An antibody Fv against a Bacteroidales DUF3791 protein

One residue from the end of our target sits an arginine, offering a binder both a positive charge and a long side chain to lean against. The target is a DUF3791 domain-containing protein from Bacteroidales, and our binder is an antibody Fv. Every structure and outcome here is a computer prediction, with no experiment behind it.

Here is the target: MSRDKYNMLQYTVALVSEFSAHFGISQQQALNYLVRFKGLAHLEEFYNILHTHSFNDSIDALAKVCRNNGGRL

And here is the starting Fv: VH: EVQLVESGGALVQPGRSLRLSCAASGFTFDDYSMHWVRQAPGKGLEWVSGISQDGNPIGYADSVKGRFTISRDNAKNSLYLQVNSLRAEDTALYYCVKTRGYNGDYVQPPQYFDYWGQGTLVTVSS VL: DIVMTQFPLSLPVTPGEPASISCRSSQSFGLVDLFDVLDWYLQKPGQSPQLLIYLMSNRASGVPDRFSGSGSGTDFTLKISRVEAEDVGVYYCMQYYKSETFGQGTRLEIK

The predicted pose of the binder on its target:
């Protein structure tokens, strides 16, 4: 695993945890939601920007992407 | 019972424009994202575009980006596709497609394309 | 973009025999495999497509239990345990992890 991929994975784990806490759902529910409503795909594409923002800003961006793809959180 | 009825397909020359419509009934229209999928004669399925329940475009296939515009009018239970600068390769049956949408269970998202219309035919010929 | 490749493109089957259709994505999905945002659709002759399998392995309402879906990583499979005449048509896989892309279709025929 490359260093960049490792760093993205660690960020993703932390962001999923923060997302779950923010919406009051389990971490598994948060991961499933982000996968199924294109949030995780967005994170992978725009990681270089997202990881420089606060978790709150990144959560807001991911929630917006998911809503635009049929999610309701 | 869910019904999706497409209209607006026609025989047109290249470079012309059409507006495709889909009238929806049998469900709460503004609870669901809506999509257009097309199928060229004798060919496979190609996703064209989708739009969220709130009217924000989800995206466009690369082959139509910049030429097609998806929209919806939730008060009229209607989905639209403005198809501009038509090319021969846009010849296809255009299906209106409903997602199942959010069902309150965050563990199991809905089936993605659970209902399809019968399609409206666009033929682009010189 | 993710390309979905189906195999085989044409599948003649003797009635009562099993059938297996494969679908492969052009890439792993970075941090997570695309194993649950994959659907299967059937288009019977002269009809619109209909949903068969959603989230890789769940049968849609009214779909017989002879249909099953599975997969992991980039490799996905639709199986029919005993093919019947009504199963004739073109089968499509579709992923929606990144945008929406269909496989090119597998035509199932009775021989």
């Amino acid at each position: 695993m490359s260093r960049d991929k490792y760093n993205m994975l660690q960020y993703t784990v932390a962001l999923v945890s923060e997302f779950s806490a923010h919406f009051g759902i389990s971490q598994q529910q948060a991961l499933n939601y982000l996968v199924r409503f294109k949030g995780l795909a967005h994170l992978e594409e725009f990681y270089n920007i997202l990881h420089t923002h606060s978790f709150n800003d990144s959560i807001d961006a991911l929630a917006k992407v998911c809503r635009n793809n049929g999610g309701r959180l | 019972e869910v019904q999706l009825v497409e209209s607006g397909g026609a025989l047109v020359q290249p470079g012309r424009s059409l507006r495709l419509s889909c009238a929806a009934s049998g469900f709460t229209f503004d609870d669901y994202s809506m999509h257009w999928v097309r199928q060229a004669p004798g060919k496979g399925l190609e996703w064209v575009s989708g739009i969220s329940q709130d009217g924000n475009p989800i995206g466009y296939a690369d082959s139509v980006k910049g030429r097609f515009t998806i929209s919806r009018d939730n008060a009229k239970n209607s989905l639209y596709l403005q198809v501009n600068s038509l090319r021969a390769e846009d010849t296809a049956l255009y299906y209106c497609v409903k997602t199942r949408g959010y069902n309150g269970d965050y563990v199991q998202p809905p089936q993605y394309f659970d209902y399809w219309g019968q399609g409206t035919l666009v033929t682009v010929s010189s | 973009d993710i390309v979905m490749t189906q195999f085989p493109l044409s599948l003649p089957v003797t009635p009562g025999e099993p059938a297996s259709i494969s679908c492969r994505s052009s890439q792993s999905f970075g941090l997570v495999d695309l194993f649950d945002v994959l659907d299967w659709y059937l288009q019977k002759p002269g009809q619109s497509p209909q949903l068969l399998i959603y989230l890789m392995s769940n049968r849609a309402s009214g779909v017989p239990d002879r249909f099953s879906g599975s997969g992991s990583g980039t490799d996905f499979t639709l199986k029919i345990s005993r093919v019947e005449a009504e199963d004739v048509g073109v089968y499509y896989c579709m992923q929606y992890y990144k945008s929406e892309t269909f496989g090119q279709g597998t035509r199932l025929e009775i021989k």

Binder residues are marked HC or LC, for heavy or light chain, and unmarked residues are the target's. Numbering runs sequentially along each chain, following no antibody scheme.

At the start, the heavy chain covers the target's tail, Asn68 to Leu73, where HC Asp31 pairs with our arginine, Arg72. LC Asp36 and LC Glu100 form salt bridges with Arg36 and Lys38 respectively, while LC Leu31 and LC Tyr97 rest against helices. We compare each mutant with the incumbent, the best design so far.

We begin with HC D31S + LC L31M, and the predicted verdict on binding is that it worsens. Serine cannot keep the aspartate's salt bridge to Arg72, and flexible methionine replaces a leucine fitted against Met8, Leu9, Thr12 and Glu44. Either could matter, but the mutant has no reliable pose to inspect.

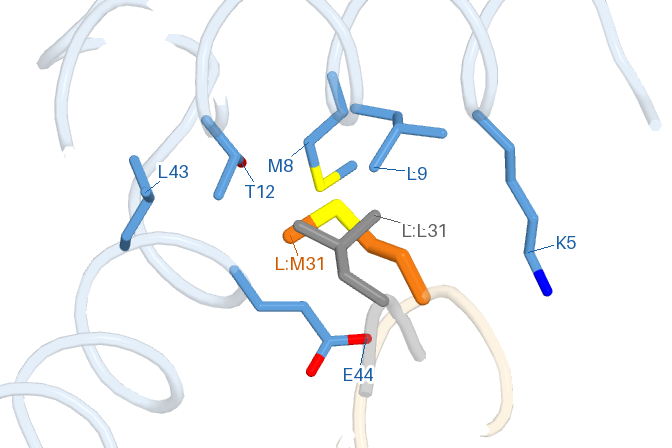
LC L31M near Met8, Leu9, Thr12 and Glu44, with the old side chain gray, the new one orange and target residues blue. Only one of the repeated predictions is pictured each time, with dashes for its possible hydrogen bonds; the text follows the consensus of the predictions, so the two can differ.

After HC D31A + LC S99P, the binder is expected to hold the target far more loosely than the incumbent does. Alanine removes the charge facing Arg72, and proline constrains a backbone that hydrogen-bonds to Lys38. Both are plausible costs, though the new contacts are uncertain.

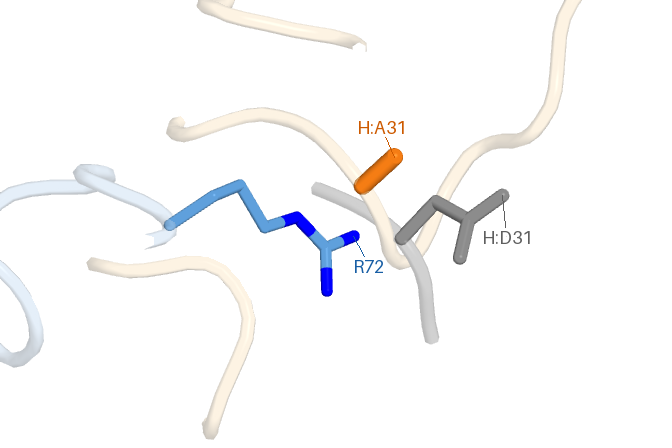
HC D31A beside the target's Arg72.

Should HC S52Y + LC F29N be adopted, the predicted hold will be far weaker. The small HC Ser52 sits against Asn68, whereas LC Phe29 only grazes Glu44. Tyrosine may crowd the tail, or losing phenylalanine may unsettle its loop; without a trustworthy pose, we cannot tell.

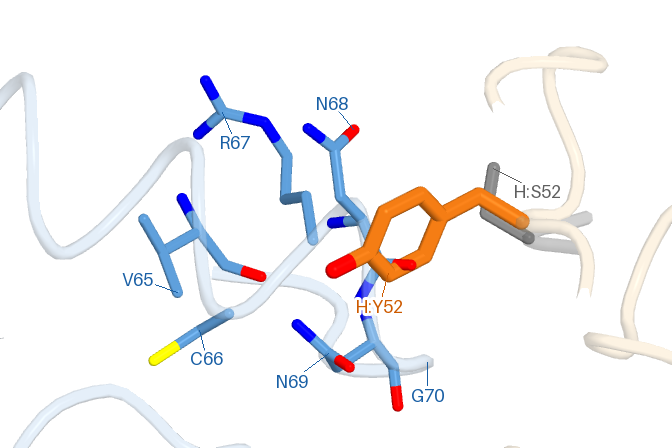
HC S52Y laid onto the incumbent's pose, near Asn68, Asn69 and Gly70.

For the HC V107H + LC Y97L mutant, computed affinity falls steeply, and no dependable complex emerges. HC Val107 hardly meets the target, but LC Tyr97 lies against Val35, Leu40 and Ala41 and hydrogen-bonds to Glu44. Leucine has neither ring nor hydroxyl, making it the likelier cause.

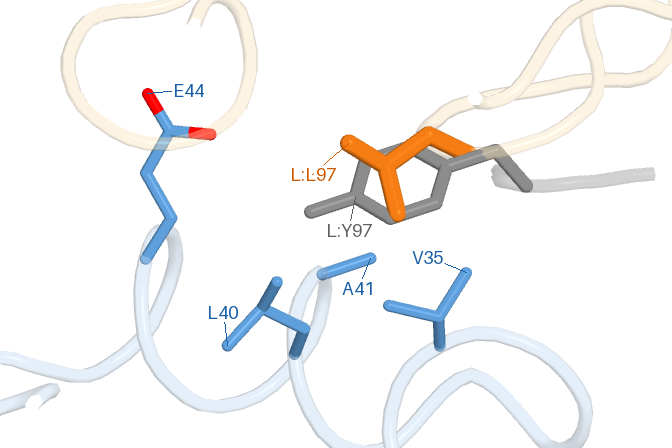
LC Y97L among Val35, Leu40, Ala41 and Glu44.

HC Q53L + HC N56R renders the binder far less potent in predicted binding. The original amides hydrogen-bond to the Gly71 backbone and to Asn68 respectively. Leucine's side chain cannot do that, and arginine brings positive charge toward an already basic tail. These remain inferences, since the mutant cannot be placed with confidence.

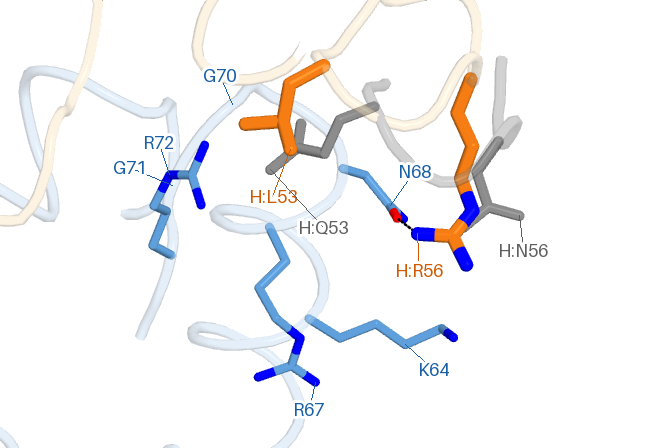
HC Q53L + HC N56R near Arg67, Asn68, Gly71 and Arg72.

On HC Y102H + LC D36F, the computed verdict is much worse binding. A smaller ring replaces the tyrosine lying against Arg72, and the salt bridge to Arg36 loses its acid. No settled pose tells us which matters more.

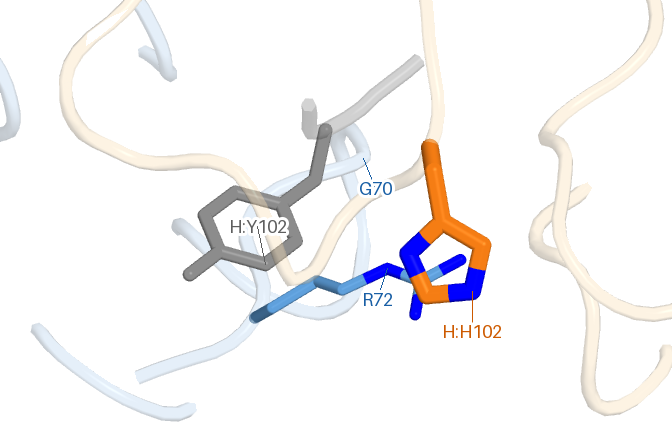
HC Y102H laid onto the incumbent's pose, beside Gly70 and Arg72.

After HC Q53S + LC L31V + LC V37T, the modelled grip is far looser and the pose uncertain. Serine may fall short of Gly71, valine may cover less of the helix around Leu9, and threonine puts a hydroxyl where valine meets Arg36. We cannot separate these effects.

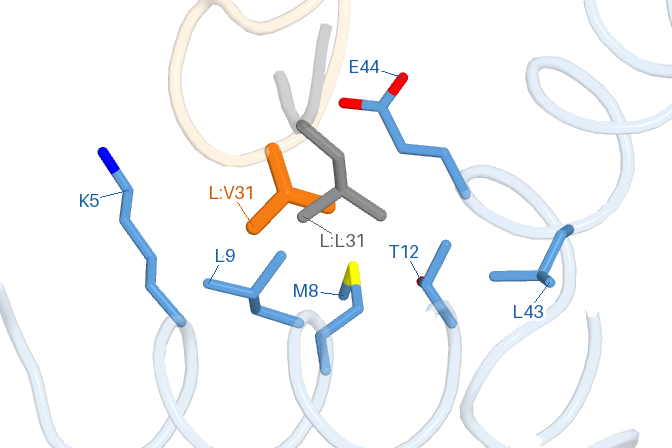
LC L31V facing Met8, Leu9, Thr12 and Glu44.

Should we adopt LC D36F + LC V37Y, the target is expected to be held about equally tightly. Phenylalanine gives up the Arg36 salt bridge and finds no lasting partner. The new tyrosine trades valine's contact with Arg36 for Val35 and Ala41, hydrogen-bonding to the Val35 backbone. The pose shifts: HC Thr99 and HC Arg100 gain hydrogen bonds to Arg36, while the heavy chain loses others to Arg72 and Asn68. Gains appear to offset losses, and the starting design remains the incumbent.

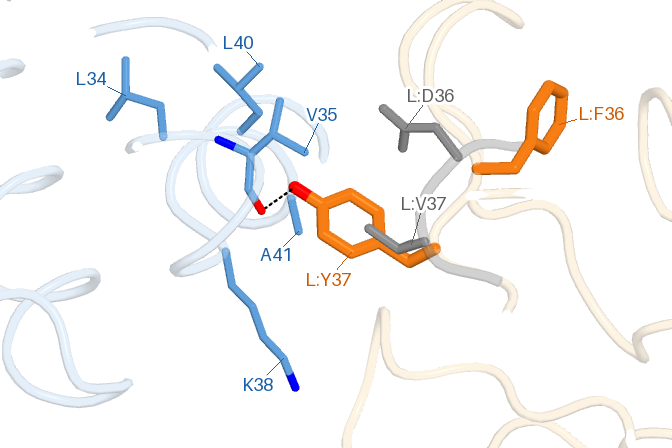
LC D36F + LC V37Y near Val35, Lys38 and Ala41, with the old binder laid onto the new pose.

For HC D31L + HC Q53N + LC Y96M, predicted affinity drops sharply. Leucine offers Arg72 no charge, and asparagine has less reach toward Gly71. LC Tyr96 bonds to Lys38 through its backbone, which methionine could in principle do too, but there is no reliable pose to check.

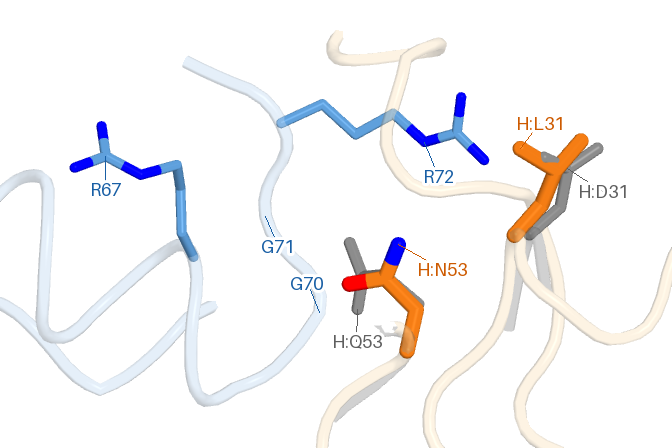
HC D31L + HC Q53N laid onto the incumbent's pose, near Gly70, Gly71 and Arg72.

LC G30S + LC D36V makes for a less potent binder in the prediction, with its placement unresolved. The glycine only brushes Glu44, though serine might restrict the loop. Valine removes the charge paired with Arg36, perhaps with nothing to compensate this time.

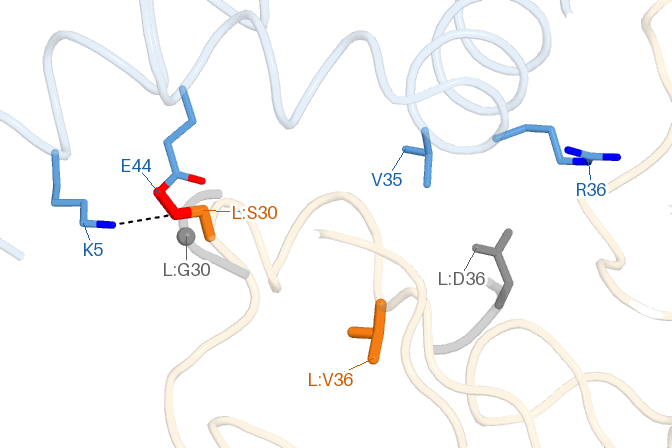
LC G30S + LC D36V with Lys5, Val35, Arg36 and Glu44.

On HC S52T + HC Q53W + LC F35Y, the predicted verdict is greatly improved binding. Threonine contacts Asn69 and Gly70 in place of serine's Asn68. Tryptophan gives up glutamine's hydrogen bond to Gly71 but lies against both Gly70 and Arg72. A broad ring plausibly suits this spot, since glycine leaves the backbone exposed and arginine stacks well on aromatics. Neither ring at LC 35 makes steady contact with the target.

Elsewhere, HC Tyr102 gains Phe37 and a hydrogen bond to the Arg72 backbone, while LC Lys98 and LC Ser99 lose contacts with Ala41 and Lys38. No substitution can claim the gain alone, and all three enter the new incumbent.

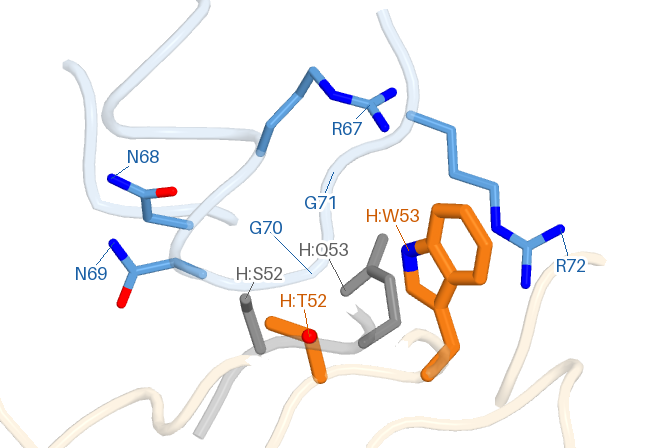
HC S52T + HC Q53W along the target from Arg67 to Arg72.

After HC S33N + LC G30L, the binder is predicted to hold on more tightly than that incumbent. Both old residues scarcely reach the target. Now asparagine rests on Gly70 and hydrogen-bonds to its backbone, while leucine meets Lys5 and Met8 and bonds through its own backbone to Glu44. Each seems to fill unused space, and both are carried forward.

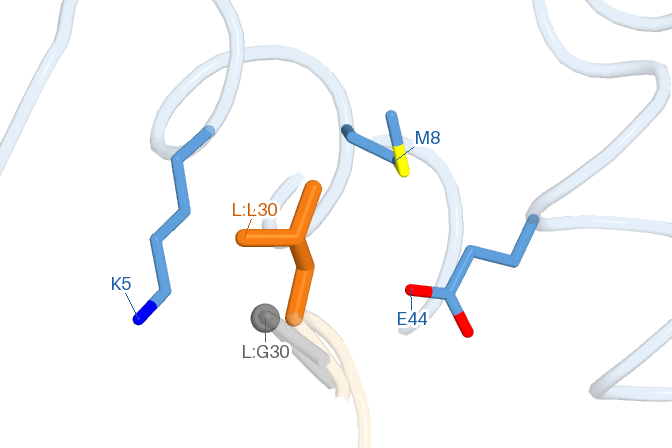
LC G30L beside Lys5, Met8 and Glu44.

Should HC Y106F + LC S99Q be adopted, the modelled hold will be tighter. Neither the incumbent's tyrosine nor the phenylalanine keeps steady contact with the target, and glutamine, like serine, only skims Lys38. LC Lys98 regains Ala41, while LC Leu31 loses its packing against Glu44 and LC Tyr97 a hydrogen bond to the Ala41 backbone. These contacts do not explain the gain, but both substitutions join the incumbent.

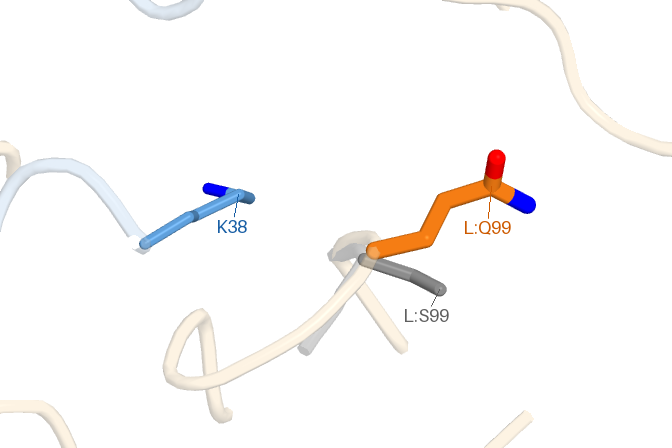
LC S99Q next to Lys38.

For HC I58L + LC V32L, computed affinity falls far below the incumbent's. HC Leu58 still touches Asn69, as the isoleucine does, but LC Leu32 loses valine's contact with Val35. HC Asn33 also leaves Gly70 for the Asn69 backbone, and HC Gln108 loses Gln29. Even conservative substitutions can apparently disturb the wider fit.

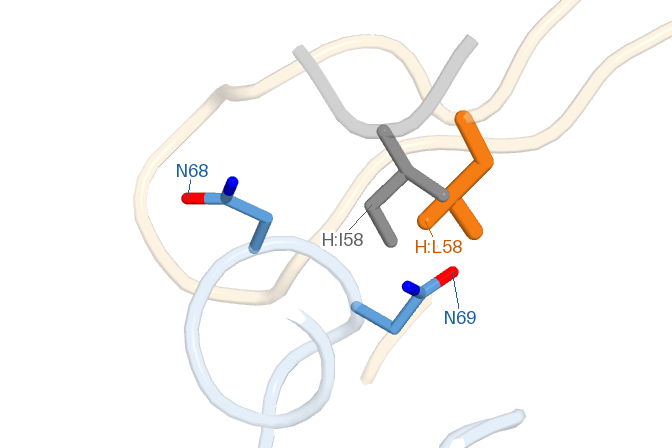
HC I58L beside Asn68 and Asn69.

LC S28A + LC V32I leaves predicted binding potency about where it is. Alanine, like serine, is only marginally in touch with Glu44. Isoleucine meets Leu40 in place of Val35, and LC Leu31 exchanges Thr12 for Met8 and Glu44. Perhaps LC 32 prefers the branching near the backbone that valine and isoleucine share, though neither mutant isolates that position. The incumbent stays.

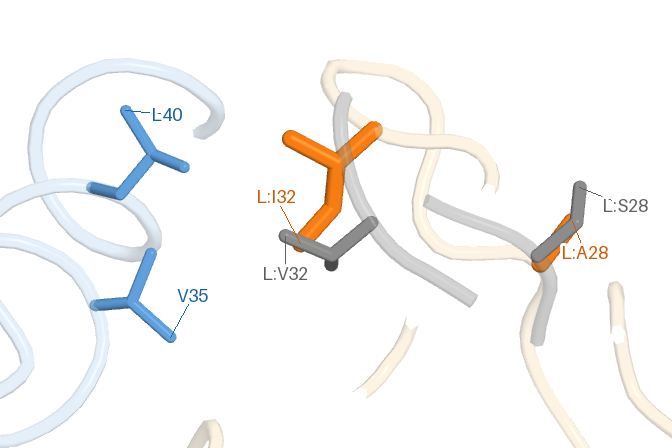
LC S28A + LC V32I with Val35 and Leu40.

On HC T52E + LC Y97K, the computed verdict is far poorer binding, with no credible pose. Glutamate puts a longer, charged side chain where threonine meets Gly70. Lysine might seem a good partner for Glu44, but it sacrifices the ring covering Leu40 and Ala41, along with tyrosine's hydrogen-bonding geometry.

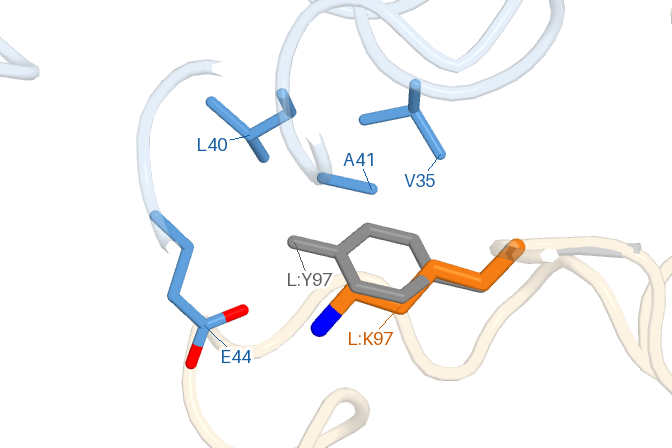
LC Y97K laid onto the incumbent's pose, near Leu40, Ala41 and Glu44.

After HC P57G + LC Y97D, we expect a far looser hold, and the new contacts cannot be assigned. The proline hardly reaches Asn68, but glycine could slacken its loop. Aspartate removes the aromatic packing and may repel Glu44.

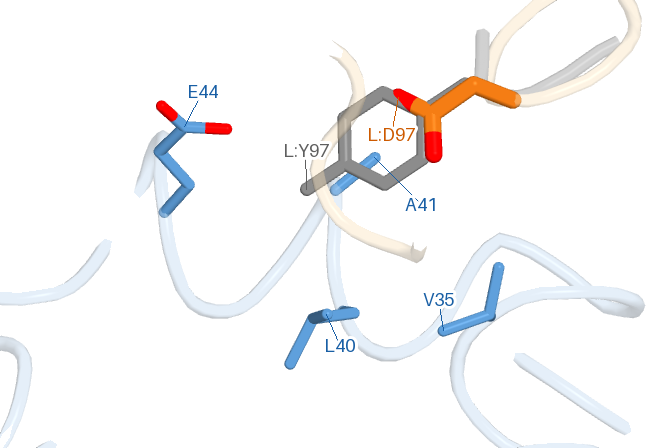
LC Y97D laid onto the incumbent's pose, near Leu40, Ala41 and Glu44.

The best design overall therefore carries HC S33N + S52T + Q53W + Y106F and LC G30L + F35Y + S99Q. Its interface is modelled with confidence, and it is predicted to bind far better than the start.

Here is its sequence: VH: EVQLVESGGALVQPGRSLRLSCAASGFTFDDYNMHWVRQAPGKGLEWVSGITWDGNPIGYADSVKGRFTISRDNAKNSLYLQVNSLRAEDTALYYCVKTRGYNGDFVQPPQYFDYWGQGTLVTVSS VL: DIVMTQFPLSLPVTPGEPASISCRSSQSFLLVDLYDVLDWYLQKPGQSPQLLIYLMSNRASGVPDRFSGSGSGTDFTLKISRVEAEDVGVYYCMQYYKQETFGQGTRLEIK

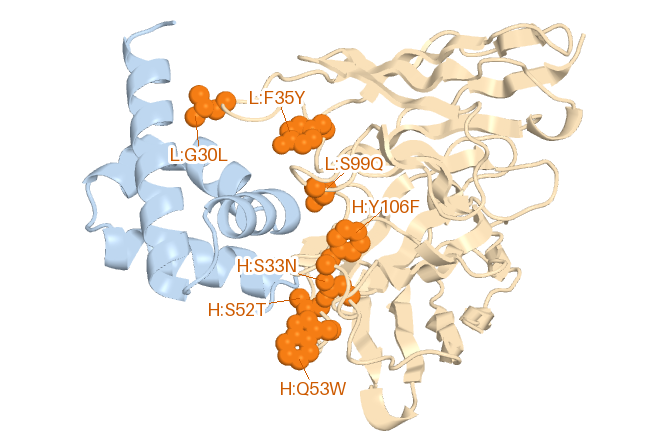
The whole final complex, with the target pale blue, the binder pale orange and side chains that differ from the start as orange spheres.

So what does this target want? At its tail, the predictions favor an acid at HC 31 and aromatic rings at HC 53 and HC 102 around Arg72. They favor a compact threonine at HC 52 and a hydrogen-bonding asparagine at HC 33 against Gly70, with isoleucine at HC 58 against Asn69.

Across the helices, they favor leucines at LC 30 and LC 31 over Met8, Leu9 and Thr12, valine or isoleucine at LC 32, and tyrosine at LC 97 spanning Leu40, Ala41 and Glu44. Acids at LC 36 and LC 100 answer Arg36 and Lys38, although one shifted pose does about as well without LC Asp36.

Because substitutions always come in company here, the cautions are inferences. The predictions discourage removing the charge at HC 31, putting bulk or charge at HC 52, exchanging the leucine at LC 31, and trading the tyrosine at LC 97 for an aliphatic or charged side chain.